# Fitting an antibody to an acidic face of YgiN

This site on the quinol monooxygenase YgiN, from Microbacteriaceae, sets a helix rich in aspartate and glutamate beside nonpolar side chains and a loop. A binder that covers carboxylates strips away their water, so it must offer polar partners in exchange while also fitting the greasy surface nearby.

Target sequence: MAHAAIVEFRLDPARLDEAESVFDEMLETTRAFEGCERLDWFVDRDDPACWTLYEEWSSWEAEQAYRDYRSSEGAVPALGALLAGPPRLVRLESVRR

Starting antibody Fv: VH: QVQLQESGPGLVKPSETLSLTCTVSGFSVSGRIWHWVRQAPGKGLEWLGVIGHRGKTHYNTPFTSRLTISVDTSKNQFSLKLSSVTAADTAVYYCARSRDFVFIHWGQGTLVTVSS VL: EIVLTQSPDFQSVTPKEKVTITCRASQSVGSGLHWYQQKPDQSPKLLIKHASTLESGIPSRFSGSGSGTDFTLTINSLEAEDAATYYCQQYYGIPLTFGQGTKLEIK

A model of the two together, with the target as the first chain:
């Protein structure tokens, strides 16, 4: 069973180039994090300041360990200053088996 | 073992283009973040620019018109071109890799002298 | 641009002494400040990342502290091999910048 999550970011439209550099760096570690099986980065087709990560994890424990890492020693130094609001984390369950 | 090795001419004439290559061993150049840093003799470290794994570059302000950083995935290399050089561009040039917003790997450095 | 100012520029030190080097940022860099050691004719070597995290393989006599604008690198019980130039570096904002360096020499 895939343990899927979506993270939605609303970015400052004036700083999208800077945000791209920060995401490039951050997501290299995310892709390599233990239990990360898939990470796709999307931009909203109608809003270039709205970015979405689609993630698949080996377990919810691995996903939670990653969130804990980003809340502590893995904090991303400049991310908060690039956001226009808090990110939205959605953990997904499959409706059809 | 990740290894970074700079290569290129050690002597460049004024007004010409300084061209360096960093050969990456042990890791793919793709999907990583690569920097050039230099150090003039007896001076401190100066960041020149970065290229991300999507090919996006950012250059330090004094170099925006003269600097090009690029990646060659087929050779597992990334490179620096600095045009219109003067004696002020004489320095040891380092390639470097960042991860988690810190430089974790550095090349050995190569001295480039700009002189007639 | 974020300017990093180190103090002192130079210090002559005796083995076994405690040495403190400071780095002040012109604006907050959070914990996005790192310390490197550079010996003559060598590339820089990472010592402390994210203000206070000791890099793997670095002796425990090195430590870092601070956040925001004021940062400190400490060497407890200096050893002769610690004679080098030390740089702080911020990776909070582009352009990335280094402090001007602090050279330590052994008396």
């Amino acid at each position: 069973m895939a343990h899927a999550a979506i993270v939605e970011f609303r970015l400052d439209p004036a700083r999208l180039d800077e945000a791209e550099s920060v995401f490039d760096e951050m997501l290299e570690t995310t892709r390599a994090f233990e239990g990360c099986e898939r990470l796709d980065w999307f931009v909203d087709r109608d809003d270039p300041a709205c970015w979405t990560l689609y993630e698949e994890w080996s377990s919810w424990e691995a996903e939670q360990a990653y969130r804990d890492y980003r809340s502590s020693e893995g904090a991303v130094p400049a991310l908060g200053a690039l956001l226009a609001g808090p990110p939205r984390l959605v953990r997904l369950e499959s409706v059809r088996r | 073992q990740v290894q970074l090795q700079e290569s290129g001419p050690g002597l460049v004439k004024p007004s010409e283009t300084l061209s360096l290559t960093c050969t990456v061993s042990g890791f793919s150049v793709s999907g990583r973040i690569w920097h050039w840093v230099r150090q003039a003799p007896g001076k401190g470290l100066e960041w020149l620019g970065v290229i991300g794994h999507r090919g996006k570059t950012h250059y330090n302000t004094p170099f925006t018109s003269r600097l090009t950083i690029s990646v060659d995935t087929s050779k597992n290399q990334f490179s620096l071109k600095l045009s219109s050089v003067t004696a002020a561009d004489t320095a040891v040039y380092y390639c470097a890799r960042s991860r988690d917003f810190v430089f974790i790997h550095w090349g050995q450095g190569t001295l480039v002298t700009v002189s007639s | 641009e974020i300017v990093l100012t180190q103090s002192p520029d130079f210090q002559s030190v005796t083995p076994k002494e405690k040495v403190t080097i400071t780095c002040r940022a012109s604006q907050s860099v959070g914990s996005g400040l790192h310390w490197y050691q550079q010996k003559p004719d060598q590339s820089p070597k990472l010592l402390i990342k994210h203000a206070s995290t000791l890099e793997s393989g670095i002796p425990s006599r090195f430590s870092g502290s601070g956040s925001g604008t004021d940062f400190t690198l400490t060497i407890n019980s200096l050893e002769a091999e610690d004679a080098a130039t030390y740089y702080c570096q911020q990776y909070y904002g582009i352009p990335l910048t280094f402090g001007q360096g602090t050279k330590l020499e052994i008396k």

All structures and binding outcomes here come from computation, not measurement. H: and L: mark the antibody's heavy and light chains, and unprefixed residues belong to the target. Numbering runs sequentially along each chain and follows no antibody scheme. Each step edits the working design, meaning the best so far.

## The rim and the nonpolar patch

Step 1 is H:H53Y + H:H58Y. H:H53 lies against D24 and hydrogen-bonds to it, while H:H58 rests on D17. For this pair, predicted binding is lower. Neither tyrosine can be placed reliably, so the contacts offer no explanation.

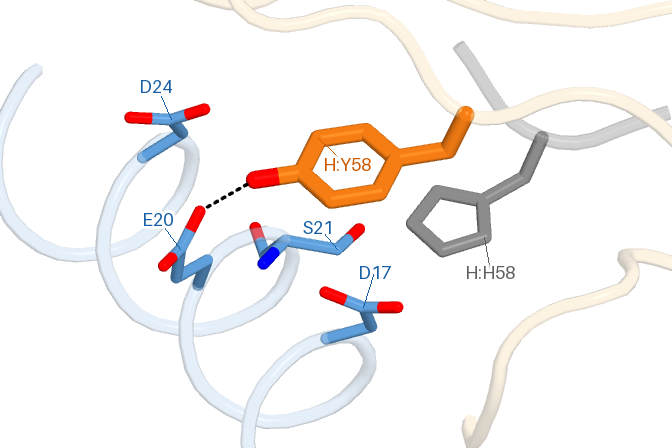
H:H58Y near target D17, E20, S21 and D24, with the old side chain gray, the new one orange and target residues blue. In every panel, a dashed line is a polar contact in that particular model; some don't hold up in repeat predictions, and the text doesn't count them.

Step 2, L:Y92W, enlarges a ring that lies on P77 and A78. Against this variant, the working design has the predicted advantage. The tryptophan's position is uncertain, though its bulk may suit the loop poorly.

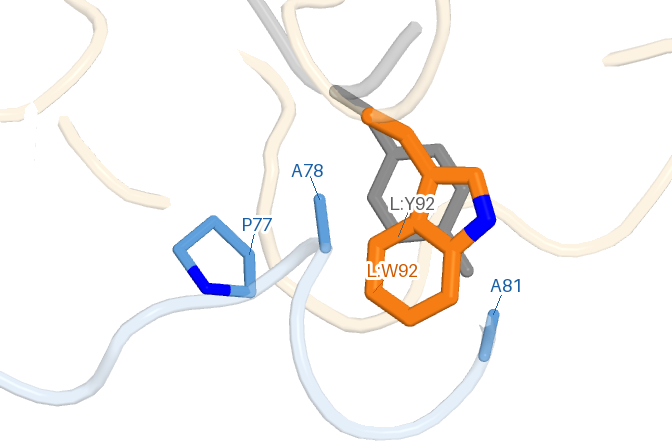
L:Y92W beside target P77, A78 and A81.

Step 3 is H:R97H + H:F101K. H:R97 forms a salt bridge with E28. H:F101 nestles among V22, E25, M26 and V76, with a backbone hydrogen bond to E25. Predicted affinity is diminished, and no dependable arrangement emerges. Weakening a salt bridge and putting charge into a greasy patch could each be costly.

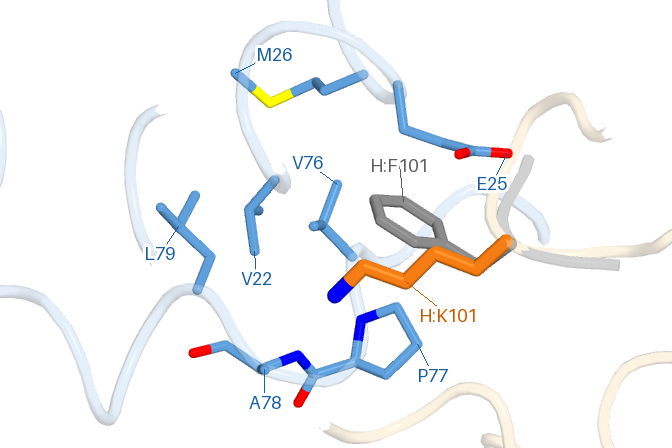
H:F101K laid onto the earlier design's pose, among target V22, E25, M26 and V76.

Step 4, H:R54H + H:F101Y, changes the same phenylalanine and an arginine that pairs with E20 and leans on W41. Under these edits, computed affinity moves downward. The new geometry is unclear, but lost charge pairing or a buried hydroxyl might be responsible.

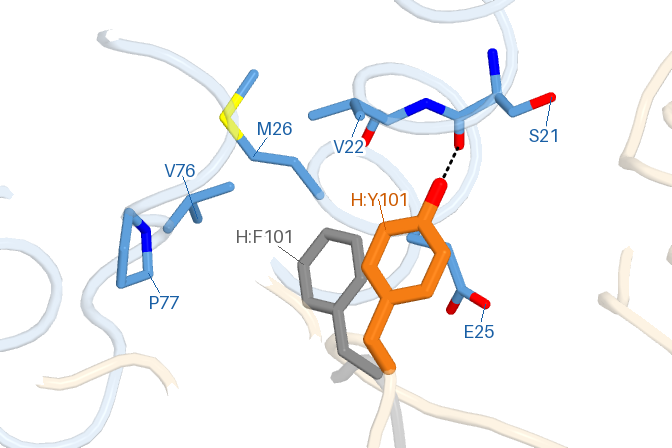
H:F101Y among target V22, E25, M26 and V76.

## Along the acidic helix

Step 5, L:I94Y, replaces a residue that only grazes S21. With this edit, the complex is predicted to form more readily. The tyrosine lies against E18 and S21, suggesting that its longer reach fills unused space. L:I94Y is carried forward.

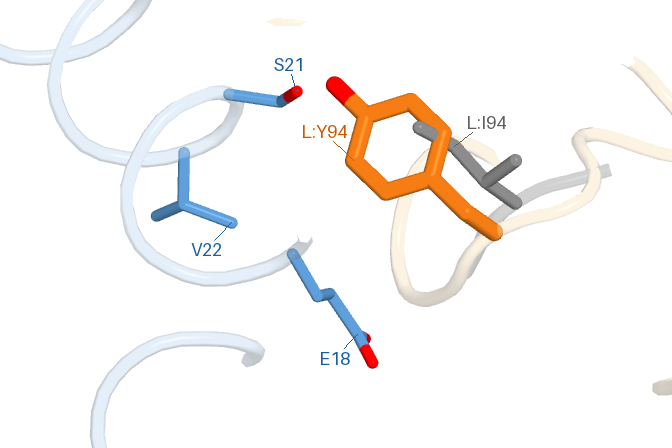
L:I94Y beside target E18, S21 and V22.

Step 6 is H:H53S + L:G30E. In the working design, the histidine rests on D24 and the glycine scarcely reaches P77. Bearing both edits, the binder is expected to bind more strongly. H:S53 makes backbone and side-chain hydrogen bonds with D24, and L:E30 settles against P77. Either the compact hydroxyl donor or the added loop contact could help, and both edits are kept.

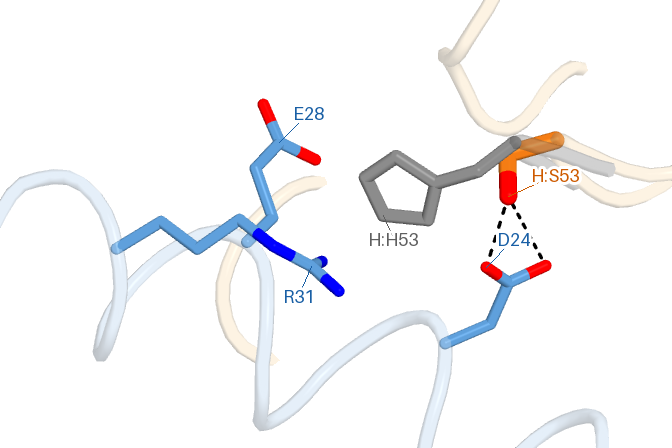
H:H53S near target D24, E28 and R31.

Step 7, H:S53R + L:Y92D, replaces that D24-bonded serine and a tyrosine now touching P77 and A81. For this pair, modelled binding is lower. H:R53 contacts D24 but approaches the positive R31, while L:D92 touches P77 and bonds to the A78 backbone. Charge repulsion or loss of the ring may outweigh new packing by H:R99 on E28 and H:D100 on T29.

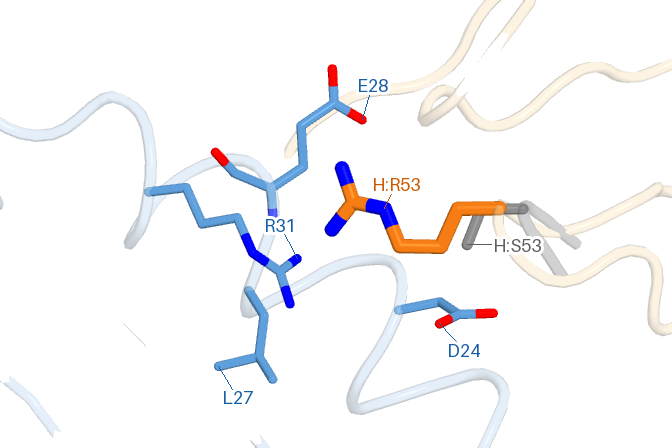
H:S53R near target D24, L27, E28 and R31.

## Around E25 and the helix's near end

Step 8 is H:F101Y + L:Y91K. H:F101 occupies the nonpolar patch, and L:Y91 both covers E25 and hydrogen-bonds to it. The predicted advantage goes to the working design by a wide margin. Neither new residue has a trustworthy placement, so the cause is unresolved, but offering lysine to a carboxylate evidently guarantees nothing.

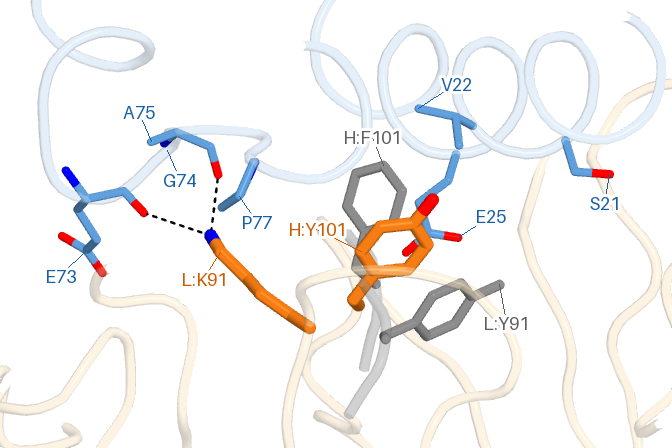
H:F101Y + L:Y91K near target S21, V22, E25 and P77.

Step 9, L:Y91G, removes that tyrosine's ring and hydroxyl from E25. Computed affinity is diminished. Glycine makes no lasting contact, H:F101 loses M26 and V76, and L:Y94 loses E18. New hydrogen bonds from H:H35 to E25 and from H:D100 to E25 and T29 apparently fail to compensate. The tyrosine probably braces its neighbours as well as holding E25.

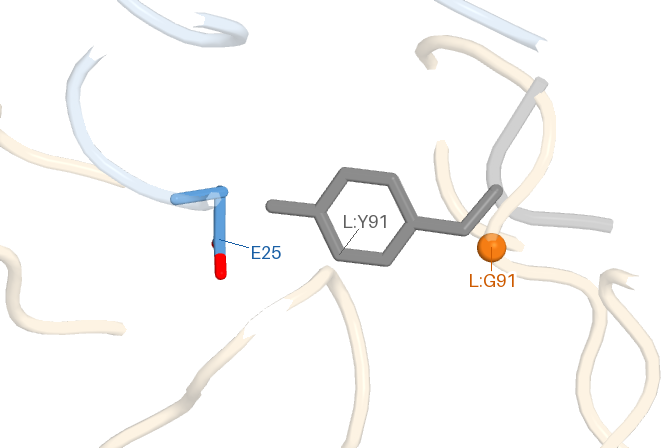
L:Y91G beside target E25.

Step 10, H:H58Y, changes a histidine that now rests on E18. Under this edit, predicted affinity hardly moves. Tyrosine touches both D17 and E18, so this edge seems to tolerate either ring. That points to H:H53Y as the likelier liability in step 1, although the background differs. The working design keeps H:H58.

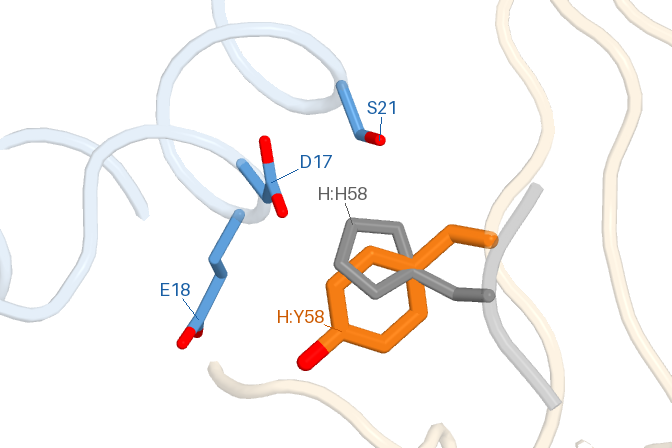
H:H58Y near target D17, E18 and S21.

Step 11, H:S98G, removes a hydroxyl that hydrogen-bonds to E25. The complex is then predicted to form less readily. Glycine only brushes E25 and E28, and L:Y91 also loses its hold on E25, although H:D100 gains contact with T29 and L:H50 with E73 and A75. The serine likely helps organize the donors around the carboxylate.

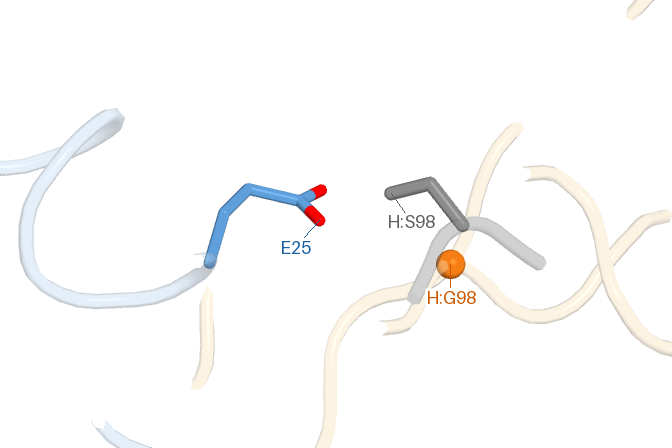
H:S98G beside target E25.

## The heavy-chain loops from D24 to T29

Step 12, H:R97K, swaps the cation that forms a salt bridge with E28. Bearing lysine, the binder is predicted to bind more strongly. The bridge persists, H:D100 gains packing against T29 and Y69, and L:Y94 slips off E18. The smaller charged group may let the loop seat better. H:R97K joins the working design.

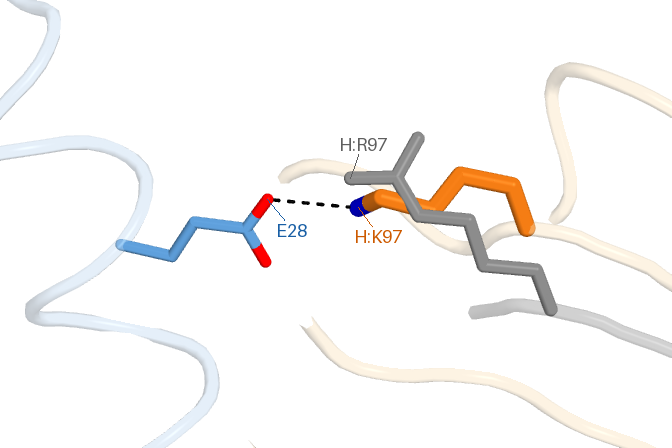
H:R97K beside target E28.

Step 13 is H:R99Q + L:Y92D. The arginine just skims E25 and T29, while the tyrosine covers P77 and A78. For this pair, computed binding is lower. H:Q99 gains a backbone hydrogen bond with E25, and L:D92 touches A78 and bonds to its backbone. However, position L:92 no longer covers P77, and the salt bridge from H:R32 to E28 disappears. Either loss could matter.

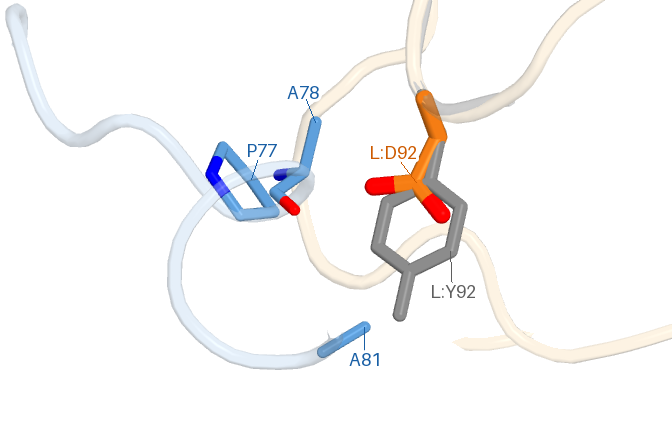
L:Y92D beside target P77, A78 and A81.

Step 14, H:I33Y + H:R99Y, changes the same lightly engaged arginine and an isoleucine seated on D24 and E25. The working design has a large predicted advantage. H:Y33 touches S21 and D24 and hydrogen-bonds to S21, while H:Y99 lies on E28 and T29 and H:H58 reaches S21. Yet H:S53 and H:D100 lose their backbone hydrogen bonds to D24 and E25, and H:D100 stops packing against Y69. The added bulk may displace the loops from better contacts.

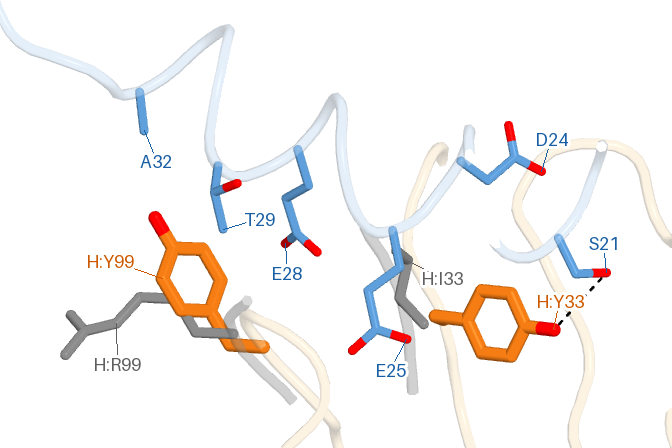
H:I33Y + H:R99Y along target S21, D24, E25, E28 and T29.

Step 15, H:S53K, replaces only the serine bonded to D24. Modelled affinity is diminished. Lysine touches D24 and keeps the backbone hydrogen bond, but loses the side-chain one and sits near R31. H:D100 also loses packing on T29 and Y69. As with arginine, a long cation seems ill suited to an acid with a positive neighbour.

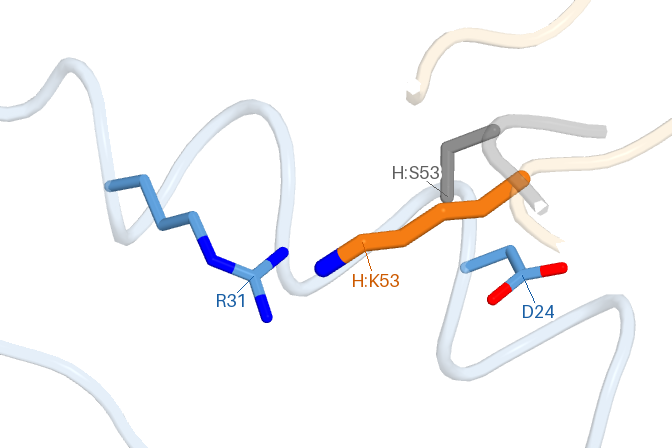
H:S53K near target D24 and R31.

Step 16 repeats H:S98G, removing the hydroxyl bonded to E25 with H:K97 now present. Under this edit, predicted affinity moves downward. Glycine again hardly reaches E25 or E28. H:D100 loses its backbone bond to E25 and its packing on Y69, and H:F101 loses M26. H:H35 bonds to E25 and L:H50 engages S72 and A75, but in neither background do substitute contacts appear to replace the serine.

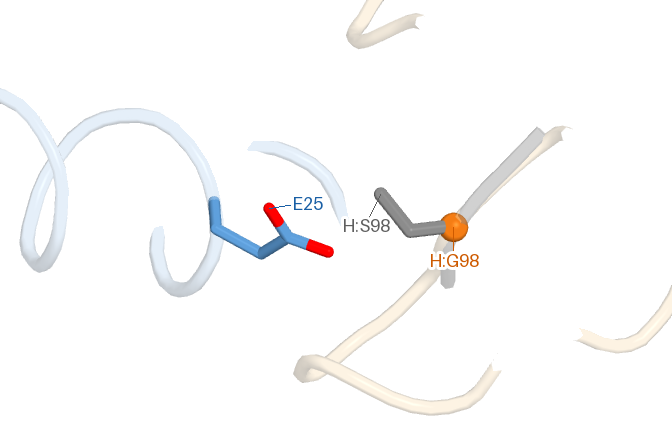
H:S98G beside target E25.

## The whole interface

The best design carries H:H53S + H:R97K + L:G30E + L:I94Y. Its predicted binding is far better than the start's, and its interface is modelled with moderate confidence.

Final sequences: VH: QVQLQESGPGLVKPSETLSLTCTVSGFSVSGRIWHWVRQAPGKGLEWLGVIGSRGKTHYNTPFTSRLTISVDTSKNQFSLKLSSVTAADTAVYYCAKSRDFVFIHWGQGTLVTVSS VL: EIVLTQSPDFQSVTPKEKVTITCRASQSVESGLHWYQQKPDQSPKLLIKHASTLESGIPSRFSGSGSGTDFTLTINSLEAEDAATYYCQQYYGYPLTFGQGTKLEIK

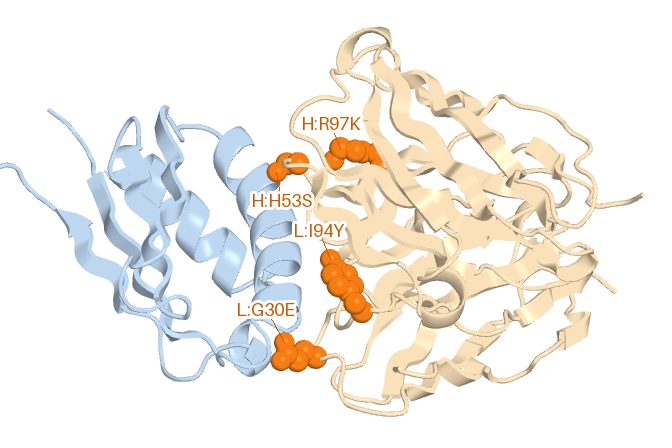
The final complex, with the target pale blue, the binder pale orange and side chains that differ from the start as orange spheres.

The predictions favor a core built around E25, with hydroxyl donors at H:S98 and L:Y91 and the nonpolar ring of H:F101 against V22, M26 and V76. Every edit to that ring comes paired with another, so its case is less direct. Cations meet the outer acids: H:K56 at D17, H:R54 at E20, and H:R32 and H:K97 at E28, with lysine preferred over arginine at H:97. H:D100, never edited, ties in T29, Y69 and R70.

Around this core, the predictions favor tyrosine at L:92 against the P77 loop and at L:94 against S21. A small donor at H:53 and glutamate at L:30 are favored as a pair. The predictions argue against long cations near R31, stripping hydroxyls from around E25, tryptophan at L:92, and tyrosines at H:33 and H:99 together. An added contact seems most useful when it leaves the network around D24 and E25 intact.